The target is a bacterial 3-hydroxyacyl-CoA dehydrogenase C-terminal domain-containing protein: MRAVAFARQLKQEPVMVADGPGLVRARVVCCLINEAVSALMEGVASAEDIDKAMKLGTNYPYGPLEWADFIGLDTVLGILTGLFKEWGEDRYRPCPLLRHMVAARQLGRKTGQGFFSYNKAE

The starting binder is a nanobody (VHH) of 114 residues: QVQLVETGGGLVQPGGSLRLSCTASGFTFSSRGMTWYRQAPGKQRELVAVIGTDSSDKNYTDSVRGRFTISRDNTKNMVYLQMNSLKPEDTAVYYCNVLASSSWGQGTQVTVSS

A model of the two together, with the target as the first chain:
């Protein structure tokens, strides 16, 4: 999966500068995810509603929260943390909800629960 | 129709303790992570604690770490928040919620005052 390859590339190149091709896509995707998580934490809409609105507005096949569950919330957090350390800009500061979910091991598809549930019996 | 009922709030002196309870229904409780939030007058709702589907998977906001403990009982569909060493700044309405949900109950008022 592209998300797995993406995460492996970032882990394998710790000294890679921010303007590398893979790092640009990682930066854009993770910032979009971070903003979606912030909206979720504010309690104004459910994860489903946020992703639906983003898909309709961007014509992407996946919403940012669903994509975060594919990538793994731990990977998204690692990328944002690295960007925040490198650039020091608030837009890269990981949302507290994201940090809490990772620490509580709600990591997405690989744990059966992230922003969405993947362990349904029915 | 997720339903969440918070209880256990009250008036307590600084340094005191309270245990909040949350009864959850309308979904498969054991398959969902749970959260506690709080909202002080005139402030935005803020995250307090998260617990995963495994009871050992938890995290807390820094201001309550070491003082509050989140727990769950999947046999009773209940989430708890044990609050120790309470401070005036913990005064708020406390809400439980399903992780990544926007369904809210009435909350329970916690007032820490001398």

The site has a helical face, carrying target L97, H100, M101, A103 and A104, and flanking loops that include R105, Q106 and F115. A second patch lies at target A45 to A47. At the start, binder framework residue L47 and CDR2 residues V50, D57 and N59 cover the helical face, while CDR3 reaches from target M101 to the second patch. Numbering is sequential along each chain and follows no antibody scheme.

All structures and binding effects here are computed, and none is measured. Each round modifies the parent, the best design so far.

Round 1 is G33D+G52R+D57L, and the variant is predicted to perform far worse than the parent. Binder G33 and G52 lie at the edge of contact, and D57 rests on target A104 and R105. The variant cannot be placed reliably. Charged side chains may not fit where the glycines were, but no single change can be blamed.

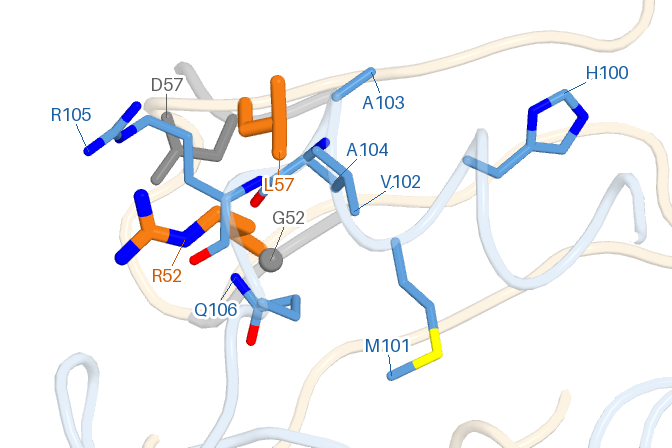
D57L and G52R are overlaid on the parent's pose near target H100 to Q106, with old side chains gray, new ones orange and target residues blue. In every panel, a dashed line is a polar contact in that particular model; the text counts only contacts that most of the models share.

In round 2, consider R32H. Predicted affinity falls sharply. Binder R32, in CDR1, only grazes target Q113 and S117, and such light contact does not explain why the histidine variant finds no dependable pose.

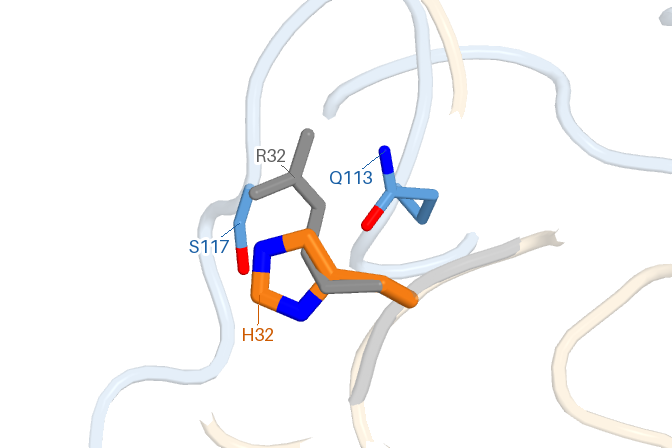
R32H is overlaid on the parent's pose beside target Q113 and S117.

Carrying S102N in round 3, the nanobody is expected to bind more strongly than the parent. The CDR3 serine lies against target A45 and S46, whereas the asparagine hydrogen-bonds to the backbone of A45. Its longer amide side chain plausibly reaches a partner that the hydroxyl misses. S102N is carried forward.

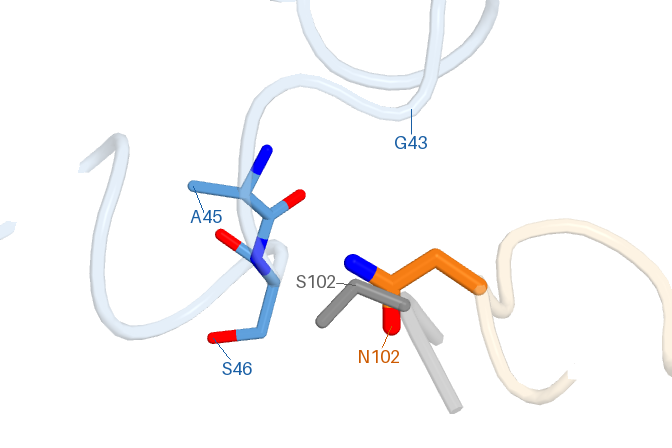
S102N is shown with target G43, A45 and S46.

Round 4, R32P, performs far worse in the prediction. In this parent binder R32 leans on target Q113, and with proline no credible complex emerges. Proline could distort CDR1, though histidine was also costly without restricting the backbone that way.

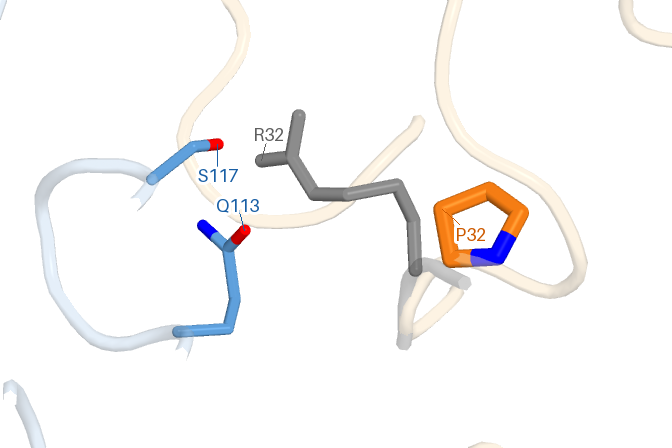
R32P is overlaid on the parent's pose near target Q113 and S117.

Take S31L for round 5. Modelled affinity drops steeply. Binder S31, in CDR1, just brushes target Q106, and the leucine variant's placement is uncertain. A hydrophobic group may be unwelcome on this polar rim.

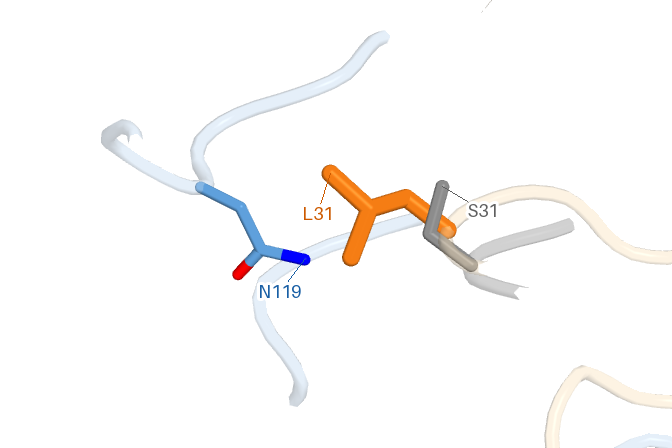
S31L is shown with target N119.

With S31N in round 6, the nanobody is expected to bind about as well as the parent, which stays. The faint contact with target Q106 gives way to no consistent contact. Set beside leucine, this suggests that polarity matters more here than any particular interaction.

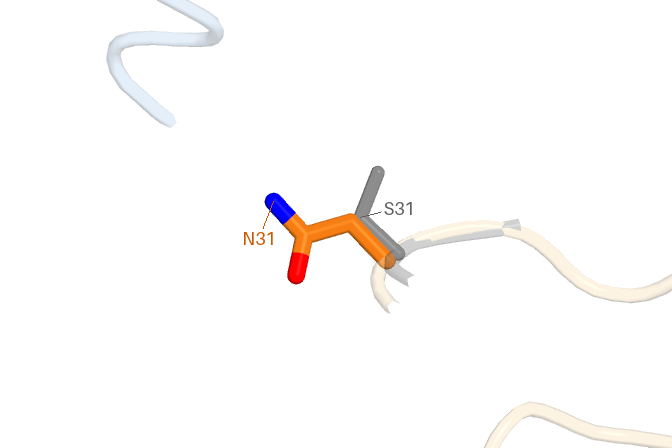
S31N is shown with no target residue close enough to draw.

In round 7, L99I is predicted to perform on par with the parent. Both side chains sit against target M101 and Q106, so this CDR3 position seems to accept either branched aliphatic shape. Binder R32 gains a hydrogen bond to target Q113 without evident benefit, and the parent is retained.

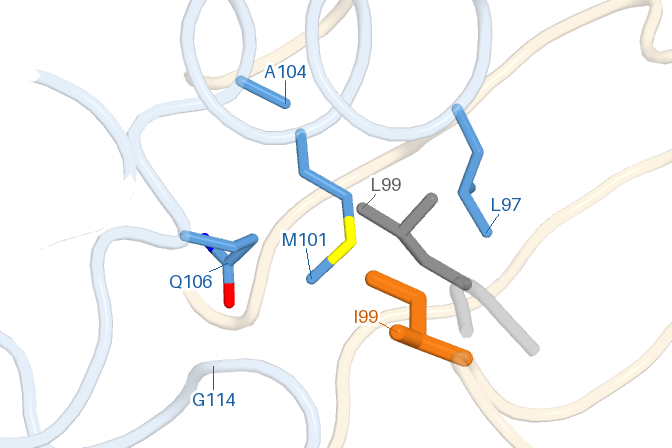
L99I is shown among target L97, M101, A104 and Q106.

Round 8 brings D57W+A100Y. Computed affinity is greatly lowered. In the parent, binder D57 meets target A104 and R105, and binder A100 nestles against target M101 and F115. The variant has no reliable pose. Either aromatic ring could crowd its site, and the round cannot separate them.

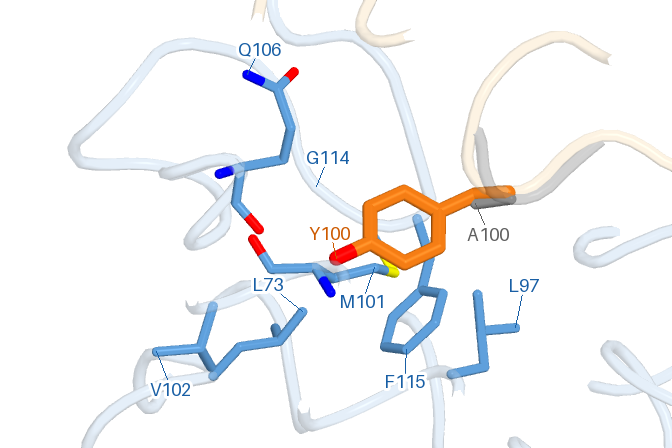
A100Y is overlaid on the parent's pose near target L97, M101, G114 and F115.

Carrying D57N in round 9, the nanobody is predicted to bind much like the parent, which stands. Asparagine keeps the aspartate's contacts with target A104 and R105. The negative charge therefore appears dispensable, despite the neighbouring arginine.

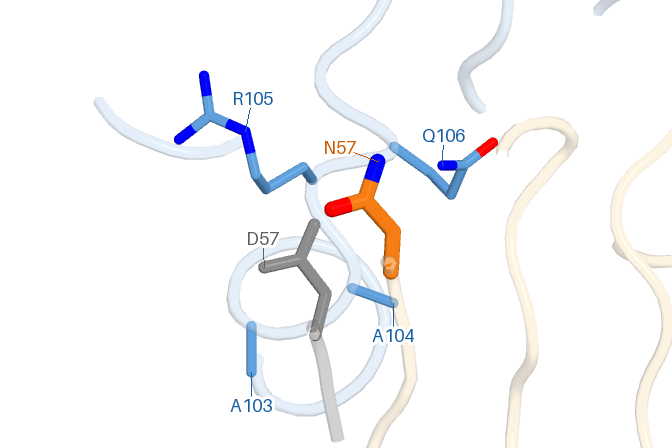
D57N is shown with target A103 to Q106.

Round 10, V50Y, fares far worse in the model. Binder V50 sits against target H100 on the helical face, and the tyrosine variant does not dock convincingly. A space suited to valine is probably too small for the ring.

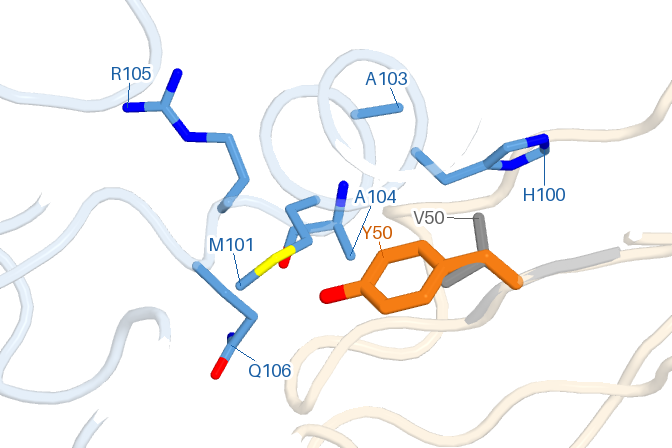
V50Y is overlaid on the parent's pose near target H100, M101 and A104.

For round 11, consider T53I. Predicted affinity is much reduced. Binder T53, in CDR2, only skims target A104 and Q106, and the variant has no trustworthy placement. The lost hydroxyl or the added bulk may matter, but the contacts do not settle it.

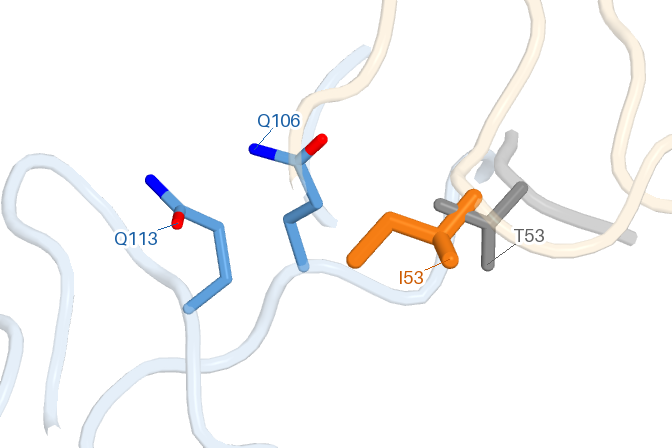
T53I is shown with target Q106 and Q113.

With R32G+L99F+N102R in round 12, the nanobody is expected to be a far weaker binder. In the parent these three positions engage target Q113, the M101 and Q106 pair, and the A45 backbone, respectively. No dependable pose remains, and the cost cannot be assigned to one change.

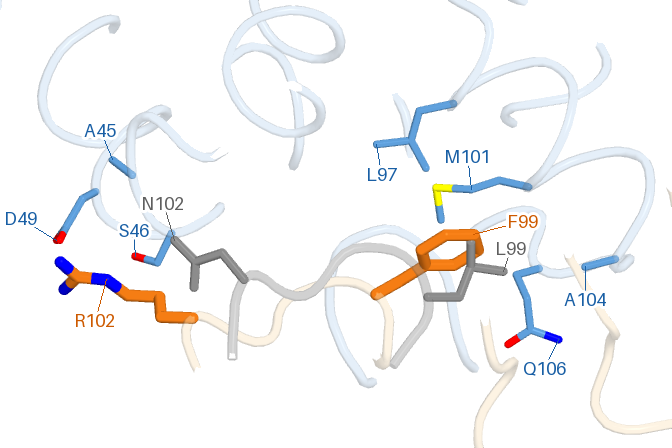
L99F and N102R are overlaid on the parent's pose near target A45, S46, M101 and Q106.

Round 13 is D57N+A100G, which is predicted to perform far better than the parent. Binder N57 still rests on target A104 and R105. Position 100 trades its packing against target M101 and F115 for a backbone-to-backbone hydrogen bond with target A47, a bond the starting design also had. Binder N102 gains a hydrogen bond to the backbone of target G43.

Since D57N alone was neutral on the same parent, the gain points to A100G, at least alongside N57. Losing the methyl group and gaining backbone freedom may let CDR3 settle closer to the target's main chain. Both changes are carried forward.

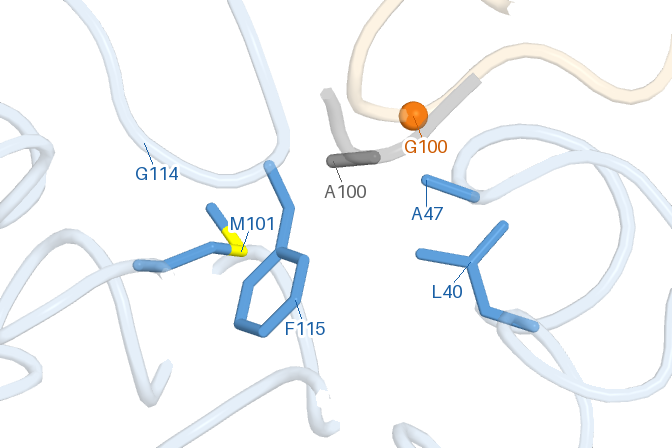
A100G is shown with target L40, A47, M101 and F115.

Round 14 returns to R32H. Modelled affinity is essentially unmoved, and the parent stays. Where arginine grazed target Q113 and S117, histidine lies against S117. Target Q113 also loses its contact with binder T53 and gains one with binder L99. The same change was very costly in round 2, so its effect seems to depend on the rest of the binder.

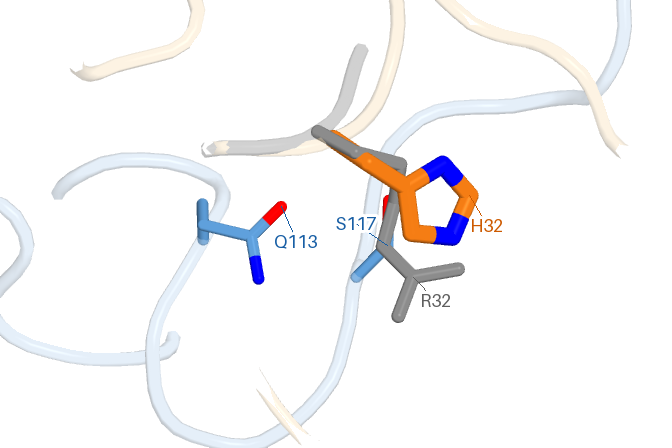
R32H is shown with target Q113 and S117.

Carrying R32H+K58T+L99I in round 15, the nanobody is predicted to be a stronger binder than the parent. Binder H32 again meets target S117, and I99 keeps the contact with target M101 while giving up Q106. Position 58, in CDR2, stays at the fringe of target A103 and A104.

R32H alone was neutral on this parent, as was L99I on an earlier one. K58T has no separate test, so the gain could come from it or from the combination, and the contacts offer no clear explanation. All three are carried forward.

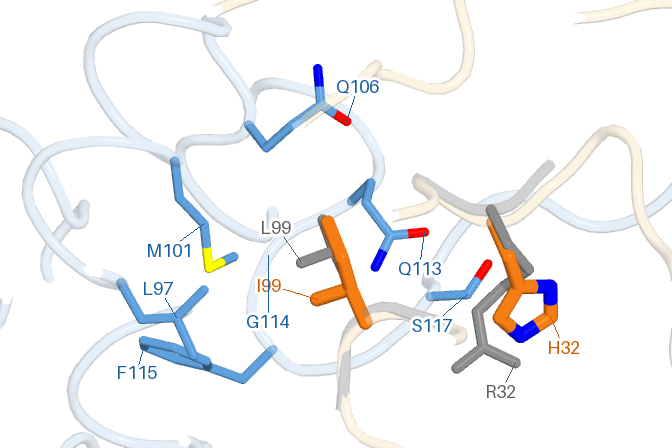
L99I and R32H are shown with target M101, Q106, Q113 and S117.

In round 16, G52A+T58L+N59H is computed to perform far worse, and the parent is kept. Binder A52 now presses on target Q106, L58 remains marginal, and H59 keeps the contacts with target H100 and A103. Elsewhere, binder G33 loses its backbone hydrogen bond to target Q113, and binder V50 loses contact with target A104. Added bulk in CDR2 may shift the binder, though no one change is isolated.

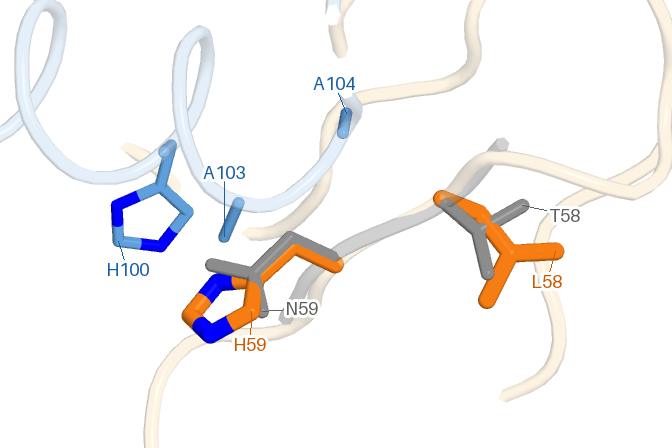
N59H and T58L are shown with target H100, A103 and A104.

The best design comes from round 15. It carries R32H+D57N+K58T+L99I+A100G+S102N, has a confidently modelled interface, and is predicted to bind far better than the start.

Its sequence is: QVQLVETGGGLVQPGGSLRLSCTASGFTFSSHGMTWYRQAPGKQRELVAVIGTDSSNTNYTDSVRGRFTISRDNTKNMVYLQMNSLKPEDTAVYYCNVIGSNSWGQGTQVTVSS

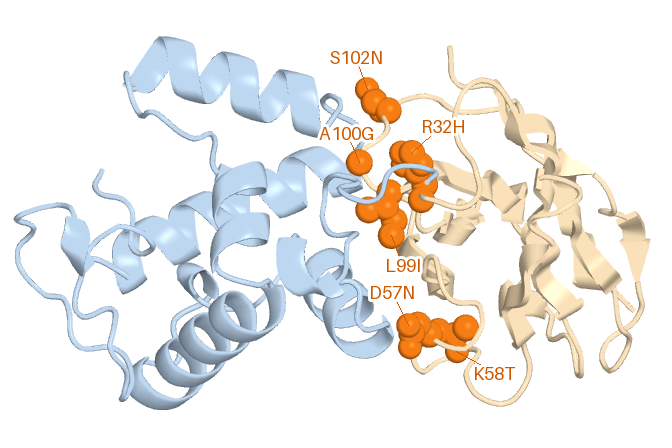
The whole final complex is shown with the target pale blue, the binder pale orange and the side chains that differ from the start as orange spheres.

Against this target, the predictions favor moderately sized aliphatic side chains on the helical face: binder L47 on target L97 and H100, V50 on H100 and A104, and leucine or isoleucine at 99 on M101. Binder N57 and N59 border that patch, with no apparent need for a negative charge at 57, and framework Y37 adds a contact with target M41.

In CDR3 they favor hydrogen bonds to the target's backbone, with glycine at binder 100 pairing with target A47 and asparagine at 102 reaching the G43 to S46 loop. On the rim they favor polar or small residues: binder S31 and G33 bond through their backbones to target S117 and Q113, while H32 and T53 rest on those same two residues.

The changes to avoid are tyrosine at binder 50, leucine at 31, isoleucine at 53 and proline at 32, and histidine at 32 is tolerated only in the later backgrounds. Enlarging G52 or placing aromatic rings at 57, 99 or 100 also looks unfavorable, although that evidence comes only from combined changes.